The target is a PIN domain-containing protein from Runella. The site is a largely helical surface where acidic side chains mingle with hydrophobic ones, and the binder is a nanobody.

Target sequence: MGARYLIDTSGYSRYLDDRLSVESSEFMDSVLEDAPAMCFVVKIELRSFQGDVDREHTIADLVNSSRIIELTDDVIEKTIELRKKAKIKLPDAIIAATAIIHNLTLLSTNDSDFLKVPKLKYKSLNT

Starting nanobody: EVQLVESGGGVVQPGGSLRLSCVASRIISDLAYMAWYRQTPGNQRDWLATILRFVIKTYADSVKGRFTVSRDNAKNTVYLQMNSLRPEDTALYYCRDATNGYWGQGTLVTVSS

Structure prediction before any mutation:
Amino acid sequence: MGARYLIDTSGYSRYLDDRLSVESSEFMDSVLEDAPAMCFVVKIELRSFQGDVDREHTIADLVNSSRIIELTDDVIEKTIELRKKAKIKLPDAIIAATAIIHNLTLLSTNDSDFLKVPKLKYKSLNT
Amino acid sequence: EVQLVESGGGVVQPGGSLRLSCVASRIISDLAYMAWYRQTPGNQRDWLATILRFVIKTYADSVKGRFTVSRDNAKNTVYLQMNSLRPEDTALYYCRDATNGYWGQGTLVTVSS
Repeated sequence: MGARYLIDTSGYSRYLDDRLSVESSEFMDSVLEDAPAMCFVVKIELRSFQGDVDREHTIADLVNSSRIIELTDDVIEKTIELRKKAKIKLPDAIIAATAIIHNLTLLSTNDSDFLKVPKLKYKSLNT
Repeated sequence: EVQLVESGGGVVQPGGSLRLSCVASRIISDLAYMAWYRQTPGNQRDWLATILRFVIKTYADSVKGRFTVSRDNAKNTVYLQMNSLRPEDTALYYCRDATNGYWGQGTLVTVSS
């Protein structure tokens, strides 16, 4: 189950902060049990957050238990395409392009940016 | 504000086992993100283990394989099972609500040689 999903930073942050609905948190539980994909951008953003010791260790485990997807030429080209078509920040464009190229469903709370991306399989964590 | 109460500490011989409990003293939402720490006099609290919901259990290297964190949501309780105890495990043990930053008062574990 988890291997079909790519989670963006907002999904992880809201999950860790207990700010998702019960239904979305339970869905995240099931995804995280099965080694979800993680874009390298998300790894950077999560590992850059400065928090309490328990938070930092939890983030390290989340990263280490995920399948990290590195940047590839086809993702780069898709990112360029997406940014020509829409005003989307570079990190979000890379994450969306990664999901499209790898045929993954993106989990996120950032509905406004991602719902407008063509061909993106998207599942909102906003319930 | 939640109040956390640890229990189950005591005196045990090396190689022994103890089970610590951490109970919320008020009606609260689910204890989603909970952690265990310990402290010896004059030192900072050392992180030991974290449990996020039922899925992610993370341990410090010093206790991995000997300590197990778990939870029982019906009782609003988080547990720390401590096996193969050593004298250096002697400390005051705290649970923490890692989401909101609240600490318990601690329960003393003494491992005497």

All structures, and all verdicts on binding, are computed rather than measured. Numbering runs sequentially along each chain, following no antibody scheme. Each trial alters the template, the best design so far.

Trial 1, D30E+R53I+R96Y, replaces binder Asp30, which grazes target Asp18, and two arginines salt-bridged to target Asp29, Asp52 and Asp54. Would I regret ordering it?

Probably; predicted binding is far worse, with no reliable pose. Losing both positive charges likely hurts on this acidic surface.

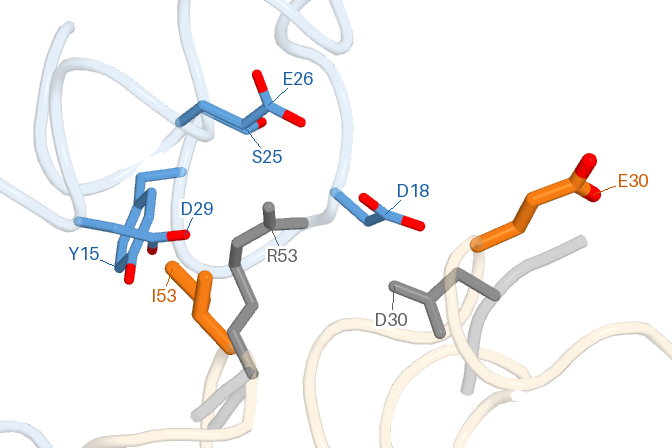
R53I and D30E overlaid on the template's pose, with old side chains gray, new ones orange, and target residues including Tyr15, Asp18 and Asp29 blue. Dashes in these pictures mark polar contacts in a single prediction; the discussion ignores those that don't recur across predictions.

Trial 2, A98V, enlarges a CDR3 alanine that just reaches target Asp54. Might this variant bind more poorly?

No; it is predicted to bind far better and becomes the template. Binder Val98 rests against target Asp54, its extra methyl groups perhaps filling a gap. Binder Tyr33 gains contact with target Leu16 but loses its hydrogen bonds to the target backbone.

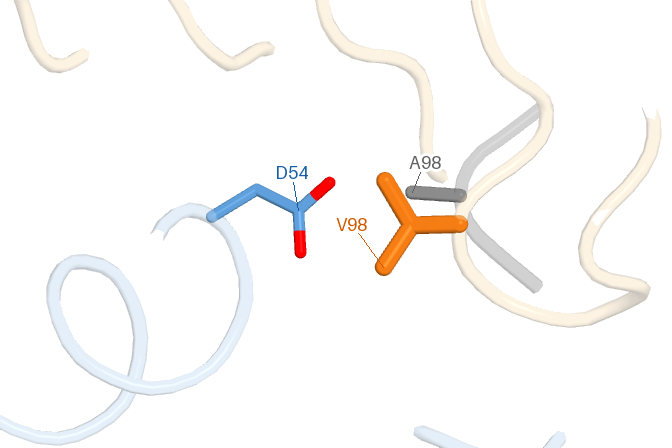
A98V beside target Asp54.

Trial 3 is D30Q+L52Y+F54L. Binder Asp30 lies near like-charged target Asp18, binder Leu52 meets target Tyr15 and Leu16, and binder Phe54 skims target Asp29. Would adopting it improve our hit?

No, it is a large predicted setback, and the pose is uncertain. Tyrosine may be too bulky for the leucine's place.

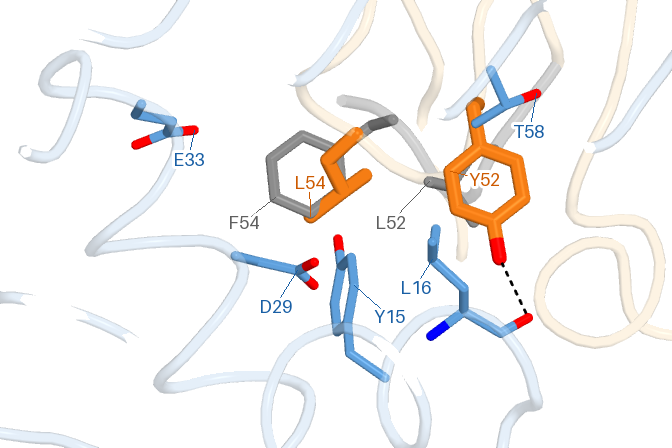
L52Y and F54L near target Tyr15, Leu16 and Asp29.

Trial 4 is Y33R+V55L+R96N. The old tyrosine touches target Leu16 and hydrogen-bonds to target Thr58, the valine contacts target Asp29 and Leu32, and the arginine pairs with target Asp52 and Asp54. True or false: binding changes very little?

False; modelled binding deteriorates sharply. No convincing complex emerges, possibly because both the aromatic ring and the arginine's salt bridges are removed.

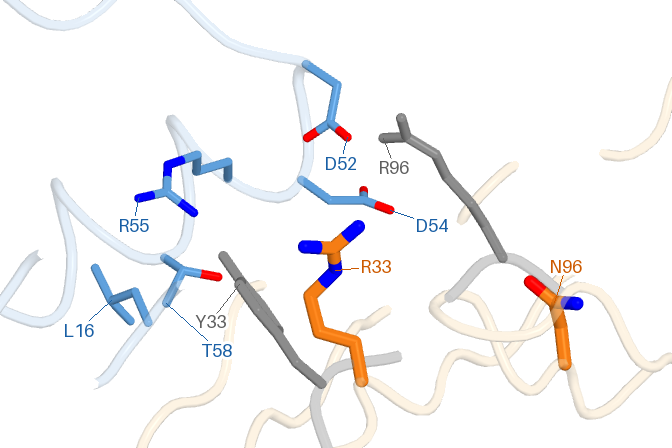
Y33R and R96N with target Leu16, Asp52, Asp54 and Thr58.

Trial 5, D30Y+Y33D+V55F, replaces the aspartate near target Asp18, the tyrosine bonded to target Thr58 and the valine against target Asp29 and Leu32. Is this an order I'd regret?

Probably; computed binding falls steeply, leaving no dependable pose. The acidic site may repel the new aspartate, and phenylalanine may crowd its neighbours.

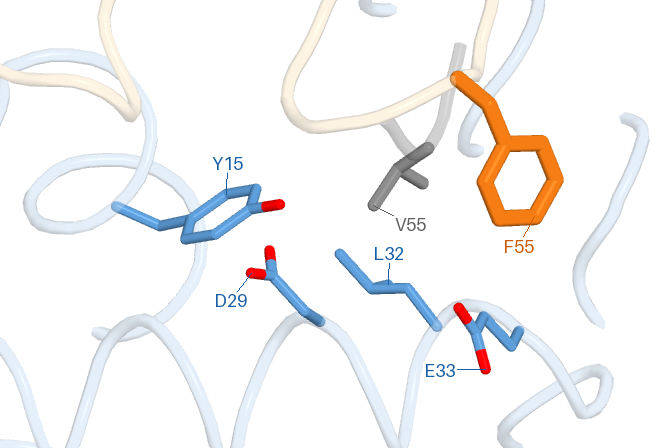
V55F overlaid on the template's pose, near target Asp29, Leu32 and Glu33.

Trial 6 is L52P+F54Y+T58H, all in CDR2. The leucine lies against target Tyr15 and Leu16, the phenylalanine brushes target Asp29, and the threonine meets target Asp61. Should we expect poorer binding?

Yes, much poorer binding is expected, and the nanobody's placement is unclear. Proline could distort the loop, though its effect is not isolated.

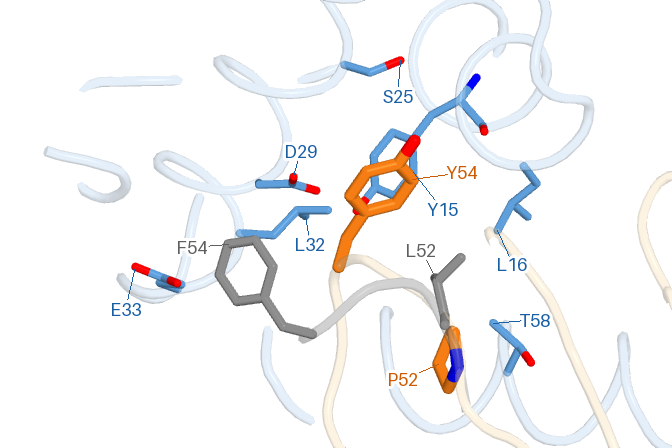
F54Y and L52P overlaid on the template's pose, with target Tyr15, Leu16 and Asp29.

Trial 7, A35Y+V55L+R96H, alters an alanine against target Asp54, the valine on target Asp29 and Leu32, and the arginine bridging target Asp52 and Asp54. Would swapping the template for it help?

No, the prediction is a severe setback with no trustworthy pose. Tyrosine may not fit where alanine sits, and mostly neutral histidine is probably a weak substitute for arginine.

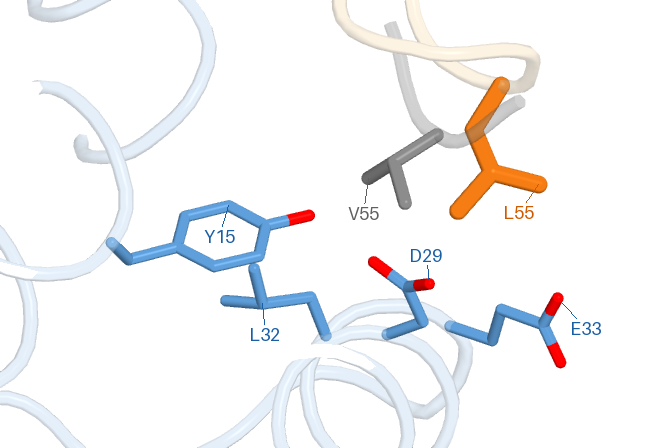
V55L overlaid on the template's pose, beside target Asp29 and Leu32.

Trial 8, A32P+M34V+N100R, changes CDR1 and CDR3 residues that have no consistent contact with the target. True or false: binding stays about the same?

False; predicted binding improves, and all three changes enter the template. Binder Pro32 sits against target Asp18, which binder Arg100 just reaches. Proline may stiffen CDR1 and arginine adds complementary charge, but no single change can take the credit.

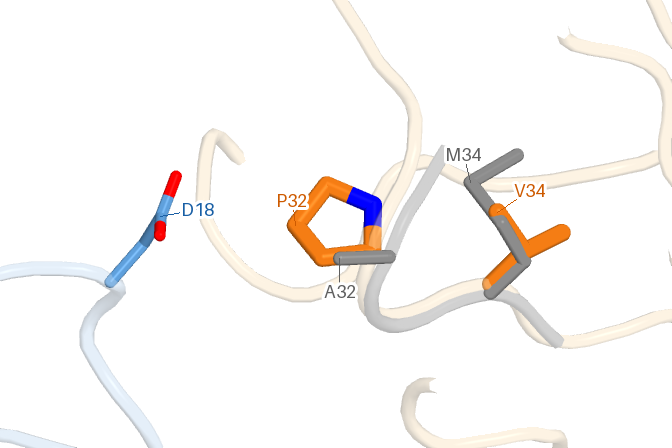
A32P and M34V, shown with target Asp18.

Trial 9 is D30G+T50I+R53H. The aspartate neighbours target Asp18, and the threonine grazes target Asp54 and Thr58. The arginine lies along target Tyr15 and Ser25 and pairs with target Asp29. Would I be sorry to order it?

Probably; modelled binding gets worse. Binder Gly30 makes no steady contact, binder Ile50 meets target Asp54 and His57, and binder His53 hydrogen-bonds to the backbone of target Tyr15. The lost salt bridge may outweigh the new contacts.

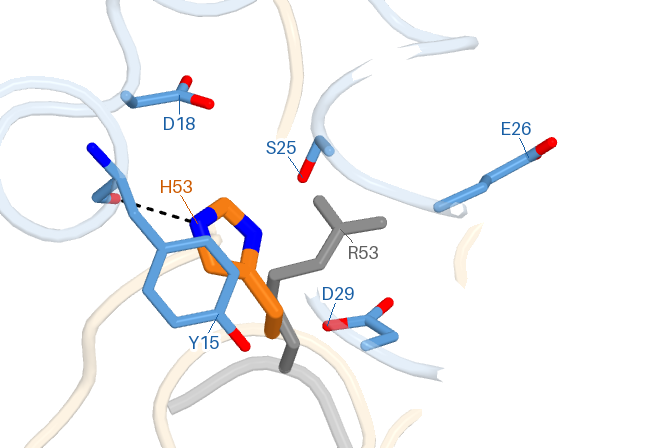
R53H among target Tyr15, Ser25 and Asp29.

Trial 10, T50S+V55P+V98L, replaces that lightly engaged threonine, the valine on target Asp29 and Leu32, and the valine on target Asp54. Might binding suffer?

Yes, it is expected to suffer badly, and no clear pose results. Proline may bend CDR2, or leucine may overfill a space that suits valine.

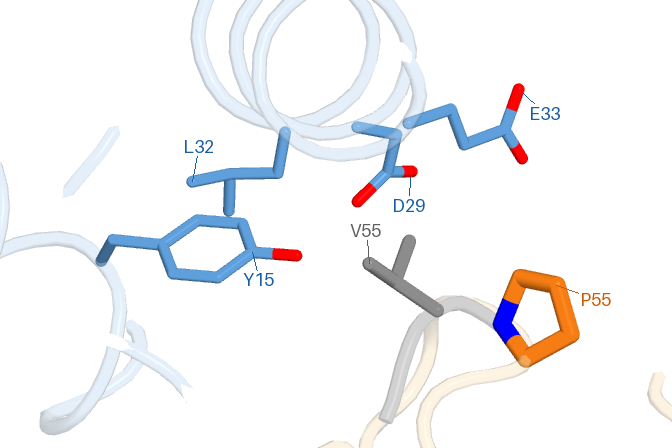
V55P overlaid on the template's pose, near target Asp29 and Leu32.

Trial 11, D30R+R53Y+V55N, exchanges the aspartate near target Asp18, the arginine paired with target Asp29 and the valine against target Leu32. Would switching to it improve our hit?

No, it is a major computed setback without a credible pose. Giving up a salt bridge and a hydrophobic contact plausibly costs more than any relief from charge repulsion.

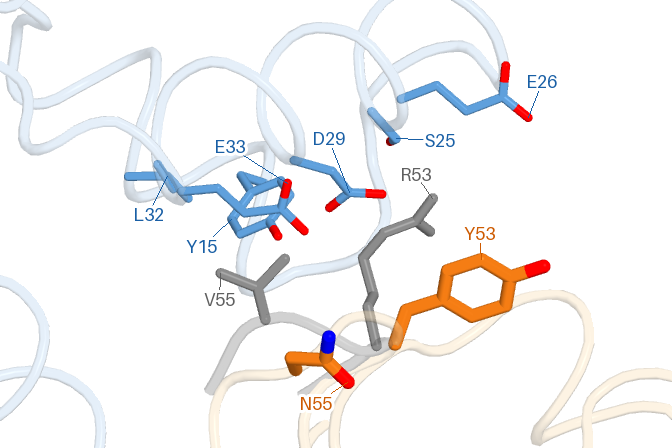
R53Y and V55N overlaid on the template's pose, with target Tyr15, Asp29 and Leu32.

Trial 12, D30Q+T50L+V55Y, neutralizes the aspartate near target Asp18 and enlarges both the threonine skimming target Asp54 and the valine on target Leu32. True or false: this matters little to binding?

False; predicted binding deteriorates greatly. The pose is unresolved, so crowding by the larger side chains is only a guess.

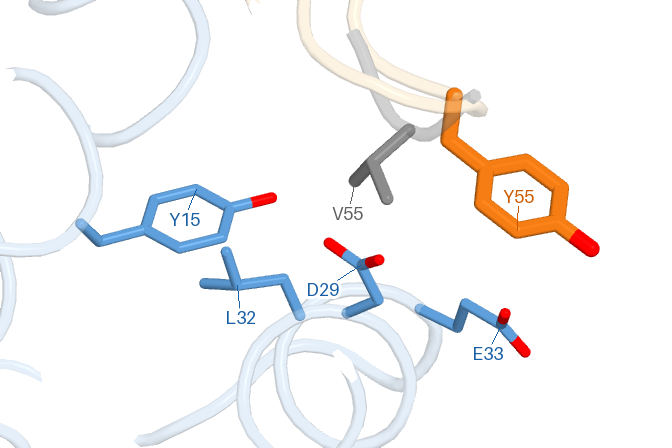
V55Y beside target Asp29, Leu32 and Glu33.

Trial 13 is V55D+I56T+T99R. The valine contacts target Asp29 and Leu32, the isoleucine target Thr58, Asp61 and Leu62, and the threonine target Asp17. Would I regret this order?

Probably; computed binding is far worse, and the nanobody sits differently. Binder Asp55 grazes target Glu33, to which binder Thr56 hydrogen-bonds, while binder Arg99 forms salt bridges with target Asp18 and Asp29. These polar links apparently cannot replace CDR2's hydrophobic packing.

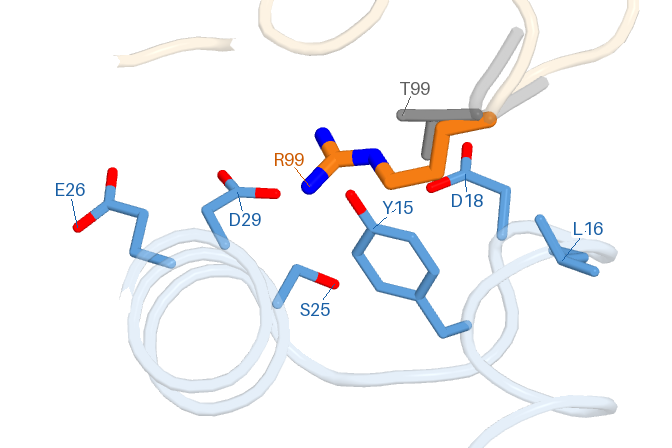
T99R with the old binder overlaid on the new pose, near target Tyr15, Asp18 and Asp29.

Trial 14 is Y33L+L52V+V55T. The tyrosine engages target Leu16 and Thr58, the leucine target Tyr15, and the valine target Asp29 and Leu32. Is weaker binding likely?

Yes, far weaker binding is predicted. Binder Leu33 only brushes target Leu16 and Arg55, binder Val52 meets target Tyr15 and Leu16, and binder Thr55 shifts to target Glu33. Losing the tyrosine's hydrogen bond and the contact with target Leu32 may be responsible.

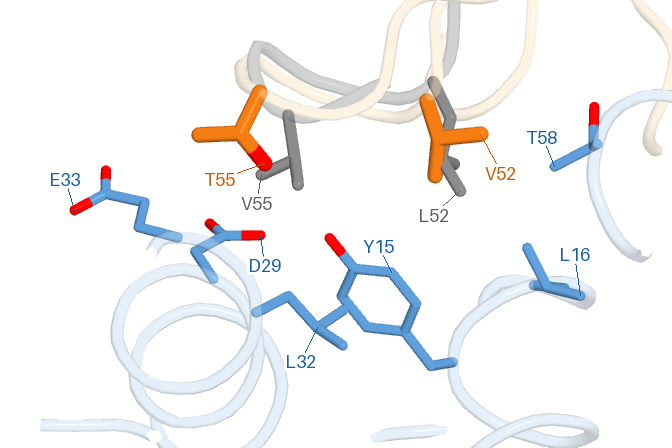
V55T and L52V with target Tyr15, Leu16, Leu32 and Glu33.

Trial 15, Y33F+L52V+R53I, removes the hydroxyl bonded to target Thr58, shortens the leucine on target Tyr15 and replaces the arginine paired with target Asp29. Would it make a better template?

No, modelled binding drops heavily and the pose is in doubt. Neither phenylalanine nor isoleucine can keep those polar links, a likely cause.

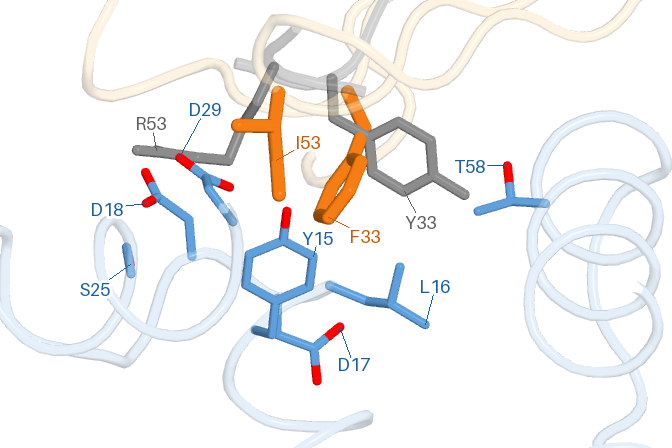
Y33F and R53I overlaid on the template's pose, near target Tyr15, Asp29 and Thr58.

Trial 16 is I28D+L52V+T58V. The CDR1 isoleucine has no steady target contact, the leucine touches target Tyr15, and the threonine meets target Asp61. True or false: binding hardly moves?

False; predicted binding improves, and the changes are kept. Binder Val52 reaches target Tyr15 and Leu16, binder Val58 stays on target Asp61, and binder Asp28 makes no lasting contact. CDR2 may fit more snugly, though the contributions cannot be separated. This result suggests that L52V's companions caused the losses in trials 14 and 15.

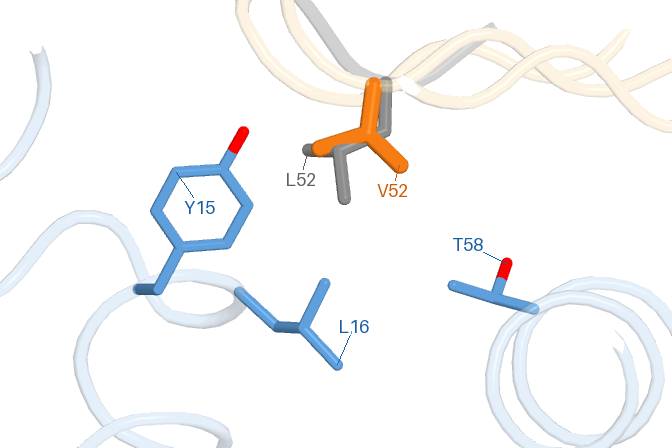
L52V beside target Tyr15, Leu16 and Thr58.

Which design comes out best overall?

The trial 16 variant, carrying I28D+A32P+M34V+L52V+T58V+A98V+N100R, is predicted to bind far better than the start, with a confidently modelled interface.

Its sequence: EVQLVESGGGVVQPGGSLRLSCVASRIDSDLPYVAWYRQTPGNQRDWLATIVRFVIKVYADSVKGRFTVSRDNAKNTVYLQMNSLRPEDTALYYCRDVTRGYWGQGTLVTVSS

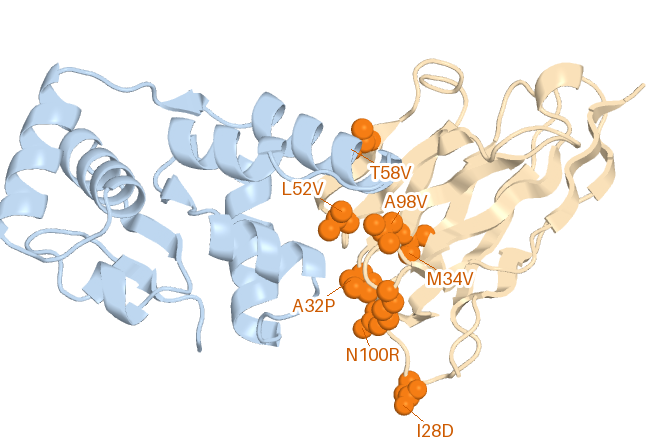
The final complex, with the target pale blue, the binder pale orange and side chains differing from the start as orange spheres.

What does this target want from a binder?

The predictions favor arginines facing its aspartates: binder Arg53 with target Asp29, binder Arg96 with target Asp52 and Asp54, and, in the final model, binder Arg100 with target Asp18. They also favor binder Tyr33, hydrogen-bonded to target Thr58. Framework Tyr37 and Trp47, never varied, cover target Val53 and Asp54.

Compact hydrophobic side chains complete the fit. Binder Val98, on target Asp54, is the only predicted gain traced to one change. Binder Pro32 meets target Asp18, while the binder's Val52, Val55, Ile56 and Val58 spread over the target's Tyr15, Leu16, Leu32, Asp61 and Leu62.

The predictions argue against replacing binder Tyr33, Arg53, Val55 or Arg96, and against adding proline or bulky rings to CDR2. Each warning rests on combined changes, so none proves an individual residue indispensable.